Biochemist: The target is YebG from Escherichia coli O6:H1: MAVEVKYVVIREGEEKMSFTSKKEADAYDKMLDTADLLDTWLTNSPVQMEDEQREALSLWLAEQKDVLSTILKTGKLPSPQVVGAESEEEDASHAA

The starting minibinder is: SVRLIKEVTIDGKKYFAFLEEKPNRIIVRIVDENGRELIWMNRKLPGIKYESASYDFSDDGKPLIRVRLTNRSLLFIFDDGNVSPLFQ

Structure prediction before any mutation:
Amino acid sequence: MAVEVKYVVIREGEEKMSFTSKKEADAYDKMLDTADLLDTWLTNSPVQMEDEQREALSLWLAEQKDVLSTILKTGKLPSPQVVGAESEEEDASHAA
Amino acid sequence: SVRLIKEVTIDGKKYFAFLEEKPNRIIVRIVDENGRELIWMNRKLPGIKYESASYDFSDDGKPLIRVRLTNRSLLFIFDDGNVSPLFQ
Repeated sequence: MAVEVKYVVIREGEEKMSFTSKKEADAYDKMLDTADLLDTWLTNSPVQMEDEQREALSLWLAEQKDVLSTILKTGKLPSPQVVGAESEEEDASHAA
Repeated sequence: SVRLIKEVTIDGKKYFAFLEEKPNRIIVRIVDENGRELIWMNRKLPGIKYESASYDFSDDGKPLIRVRLTNRSLLFIFDDGNVSPLFQ
């Protein structure tokens, strides 16, 4: 037996994610902070959304913030990446 | 109920991915052969269902477990004893 350490990300008493890496837990926690800000901001939207829908949208936007930023900056959709080893030949090496 | 959806061997060690589907959310756990939980994830995904799990590699050659959902994937990338999620 060994001592094990887990880093649990909790919001309003609910466990959201558990990691063995503090770095990963901190990164996820930061993403959730962004999602919380987006959720609050979207309450100002003229579009009516139920709380659960708004929450899900906010989380997705936070996860995709780089895509969202690109759309806002450039007015263009970034190319979706095709998954799989041979299909990732385009911009993966250039997007770094 | 909790289901084993994928077992992989990486550098001689076994890892197990478990899934639990609930209304409007999924829970994914990845556990090593000693019972250590490397990652546990509880995601609200309204209207999205689990489809399959596979073993794959990232562009830079890191092994991963891919959990395919209705129209997106969750990747769990193994790197030096850690697991990182990537949401596609």

Structural biologist: Every structure and outcome here is computed, not measured.

Biochemist: I need a binder at least as good as this starting template. Does the W40→M mutant clear that bar?

Structural biologist: Yes, it is predicted to surpass it by far. The start has no reliable placement on the target. M40, on binder strand 4, rests against target E15 and M17 and pairs backbones with S18. A slim, flexible side chain probably permits strand pairing that bulky tryptophan obstructs. This becomes the template.

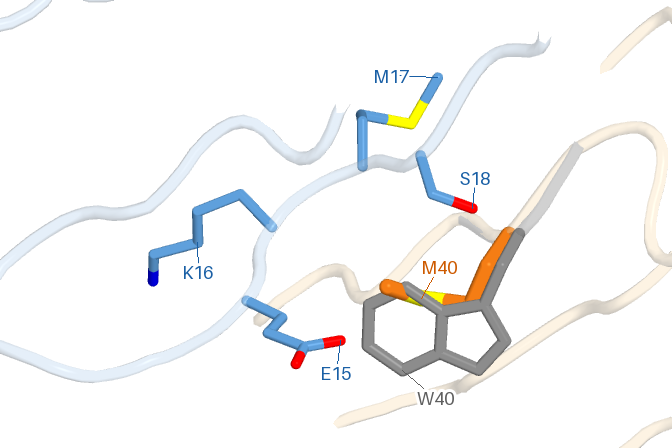
W40→M beside target E15, K16, M17 and S18, with the old side chain gray, the new orange and target residues blue. Throughout, dashed lines are the polar contacts of just the one model drawn; the text goes by what most predictions agree on, which may be fewer bonds.

Biochemist: Do P46→Y, L64→N, R72→N and V83→R undermine what the template does well?

Structural biologist: Yes, severely, the predictions say. No convincing complex remains. In the template, loop residue P46 touches target E52 and R72 forms a salt bridge with target E63, while binder L64 and V83 make no consistent contact. The blame can't be assigned to one substitution.

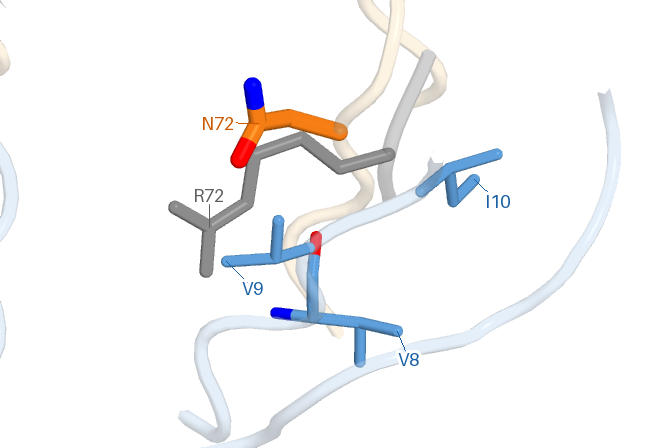
R72→N, with the old binder overlaid on the new pose, near target V8, V9 and I10.

Biochemist: Does N82→H raise predicted binding?

Structural biologist: It does, as modelled. On strand 8, asparagine only grazes target T20, whereas histidine lies against target E24 and hydrogen-bonds to it. The larger polar ring seems to reach that carboxylate better. H82 joins the template.

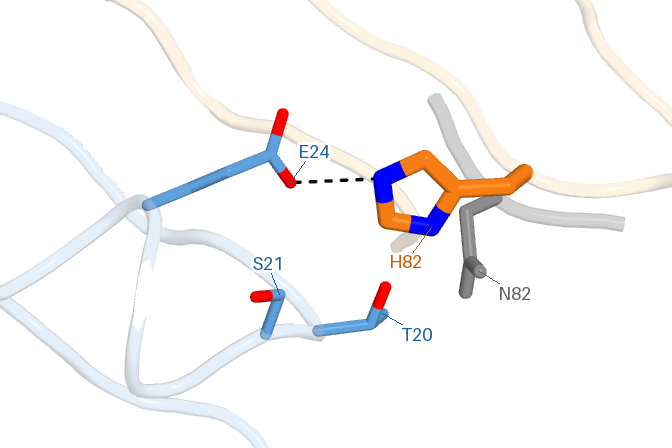
N82→H beside target T20, S21 and E24.

Biochemist: Would one expect the R43→I mutant to bind less well than the template?

Structural biologist: Yes, weaker binding is predicted. This strand 4 arginine leans on target L59 and pairs its charge with E63. Isoleucine, short and uncharged, does neither. The binder shifts, and its R36 loses contact with target E4, V5 and T20.

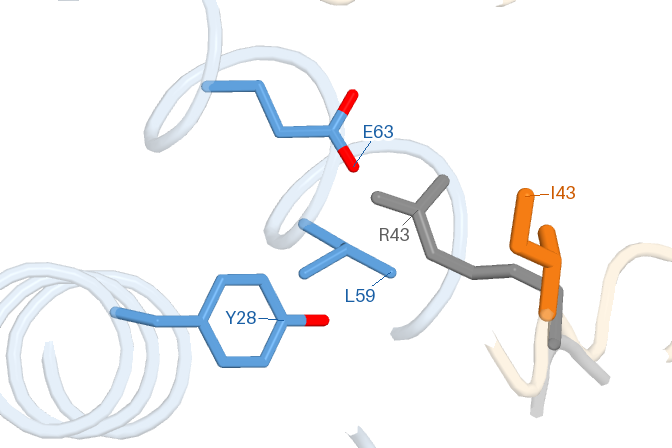
R43→I beside target Y28, L59 and E63.

Biochemist: Is a mutant with L38→N, I39→L, D59→N and F87→H at least as good as the template?

Structural biologist: No, it is predicted to fall short. On strand 4, position 38 remains peripheral, and L39 keeps target F19 but loses M17. In the loops, H87 hydrogen-bonds to target E63 but gives up Y28 and Q64, while N59 gains hydrogen bonds to the backbone of target V82 and G84. Lost hydrophobic packing may outweigh those polar gains, though no substitution is isolated.

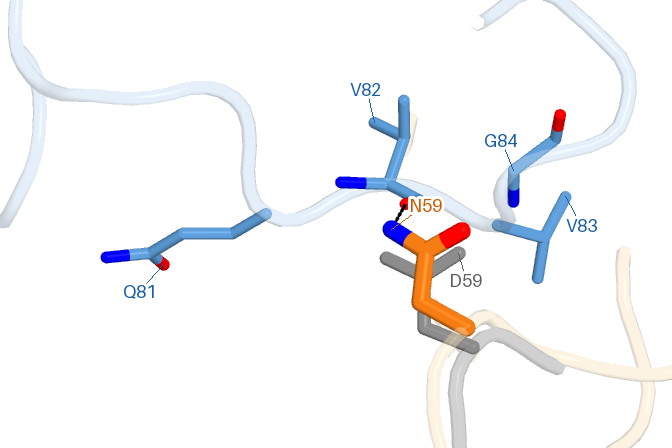
D59→N beside target Q81, V82, V83 and G84.

Biochemist: Does F87→R undermine the template?

Structural biologist: Yes, predicted binding suffers. Phenylalanine nestles against target Y28 and E63. Arginine keeps E63 and adds a salt bridge to target D66, but loses Y28, and the binder moves. An aromatic ring apparently suits this patch better than a charge.

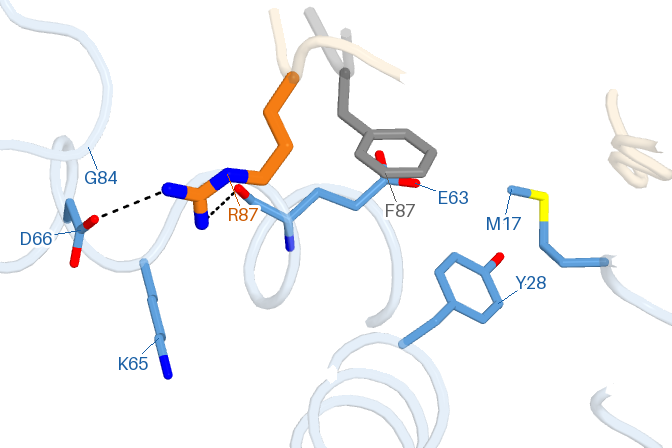
F87→R with target residues including Y28, E63 and D66.

Biochemist: Say whether R36→V raises modelled binding.

Structural biologist: It doesn't; it lowers predicted binding. The loop arginine forms a salt bridge with target E4, touches T20 and hydrogen-bonds to the V5 backbone. Valine retains only packing against E4, presumably lacking the reach and polar tip for the rest.

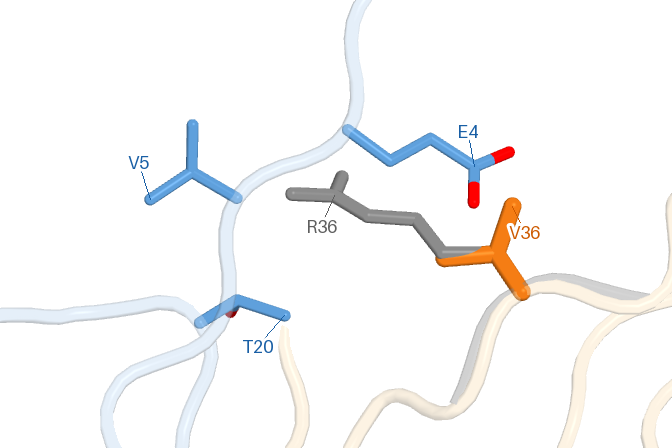
R36→V beside target E4, V5 and T20.

Biochemist: Would you expect L64→I to bind less well?

Structural biologist: No, comparable binding is expected. Neither side chain at this strand 6 position consistently meets the target, and the swap preserves size and hydrophobicity. The template keeps leucine.

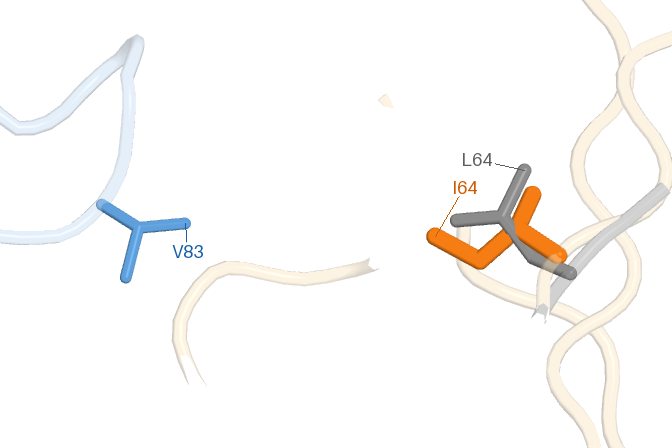
L64→I with target V83.

Biochemist: Does K6→I meet the template's standard?

Structural biologist: Yes, it is predicted to match it. Neither residue engages the target from strand 1. Binder R72 loses its salt bridge to target E63, which suggests that pairing is dispensable. The template stays unchanged.

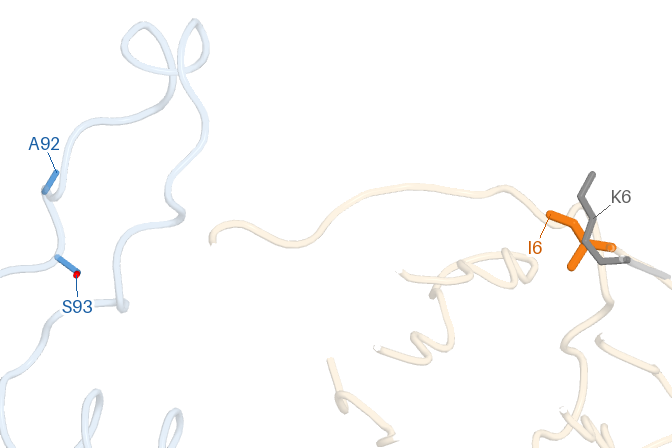
K6→I with target A92 and S93.

Biochemist: Does M40→F undercut what the template already achieves?

Structural biologist: Yes, computed binding weakens. Phenylalanine keeps methionine's contacts and adds target K16, but its neighbours suffer: binder R36 loses its salt bridge to target E4, E37 its hydrogen bond to target S18, and I39 its packing against target M17. As with tryptophan, a rigid ring may fit poorly here.

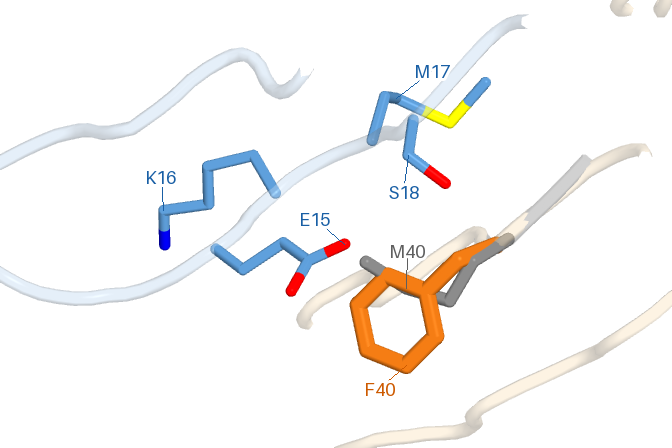
M40→F beside target E15, K16, M17 and S18.

Biochemist: Is Y55→R expected to strengthen binding?

Structural biologist: It isn't; predicted binding is flat. This strand 5 position has no stable target partner either way. The binder shifts, trading contacts with target E52 and E63 for others with Q81 and G84. The template retains tyrosine.

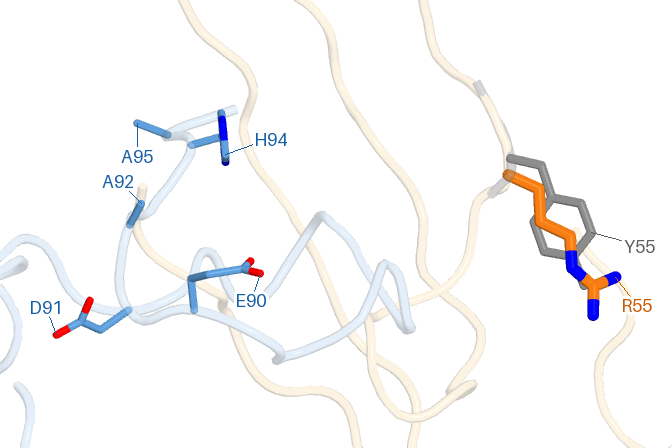
Y55→R with target E90, D91, A92, H94 and A95.

Biochemist: Is weaker binding predicted for S54→K, Y55→I, D56→N and V83→K together?

Structural biologist: Yes, far weaker binding is predicted. The mutant has no dependable docking position. In the template, the three strand 5 residues make no lasting target contact and V83 merely brushes target E24, so contacts don't explain this. A disturbed binder fold is one possibility.

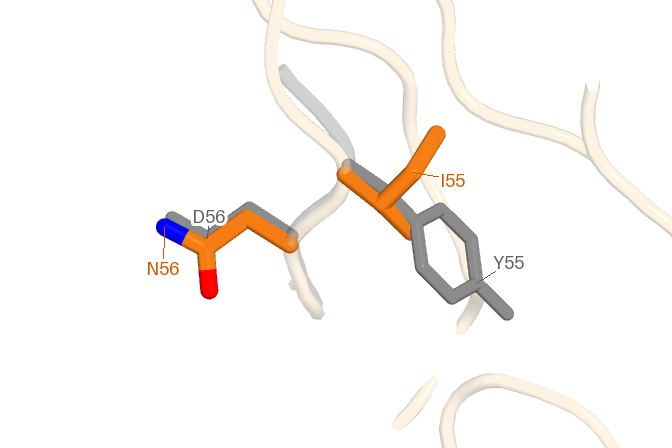
Y55→I and D56→N, with the old binder overlaid on the new pose.

Biochemist: Does combining L4→K, K14→R, P23→E and I77→L clear the template's bar?

Structural biologist: Yes, and it is predicted to surpass it slightly. None of the new residues steadily touches the target, and position 77 loses a glancing contact with target V83. Elsewhere, binder R25 gains packing against target E14, while R36 loses its salt bridge to target E4. Any benefit looks indirect and can't be credited to one substitution. All four enter the template.

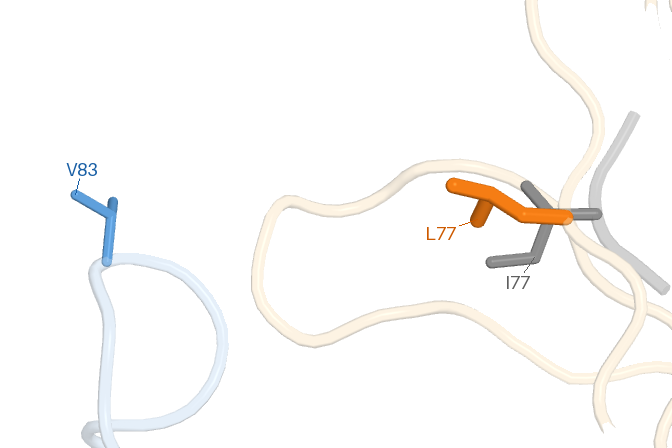
I77→L with target V83.

Biochemist: Do M40→E, P63→V, R72→K and H82→D undermine that template?

Structural biologist: Yes, predicted binding drops sharply, leaving no trustworthy complex. Binder P63 had no regular contact and R72 only skimmed target W60, but M40 sat against target E15 and H82 bonded to target E24. Acids facing those glutamates plausibly repel them, although the four effects can't be separated.

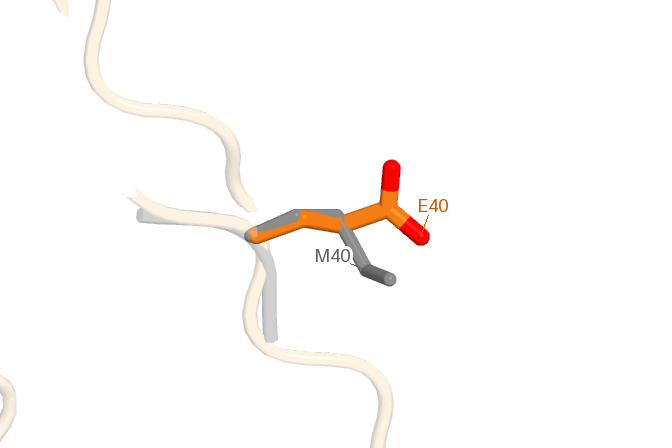
M40→E, with the old binder overlaid on the new pose.

Biochemist: Which design is best overall?

Structural biologist: The one carrying W40→M, N82→H, L4→K, K14→R, P23→E and I77→L. It has a confidently modelled interface and is predicted to bind far better than the start: SVRKIKEVTIDGKRYFAFLEEKENRIIVRIVDENGRELIMMNRKLPGIKYESASYDFSDDGKPLIRVRLTNRSLLFLFDDGHVSPLFQ

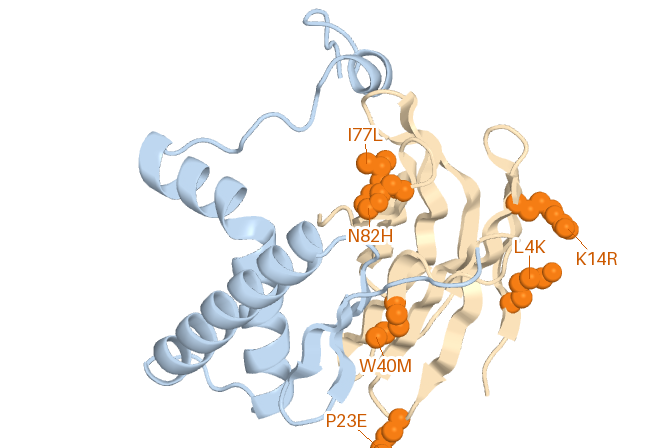
The final complex, target pale blue and binder pale orange, with side chains that differ from the start as orange spheres.

Biochemist: What does this target want from a binder?

Structural biologist: The predictions favor a binder strand whose residues 40 and 42 pair backbones with target S18 and K16. Flexible methionine suits position 40, while hydrophobic I39, M41 and P85 cover the patch formed by target M17 and F19. Around that core, they favor histidine at 82 for target E24, phenylalanine at 87 for target Y28, arginine at 43 for target L59 and E63, and arginine at 36 for target E4, V5 and T20.

They disfavor aromatic rings at binder position 40, short hydrophobic replacements for those arginines, and arginine at 87. Acids at 40 and 82 and a positive charge at binder position 83 also look risky, though that evidence comes only from combined substitutions.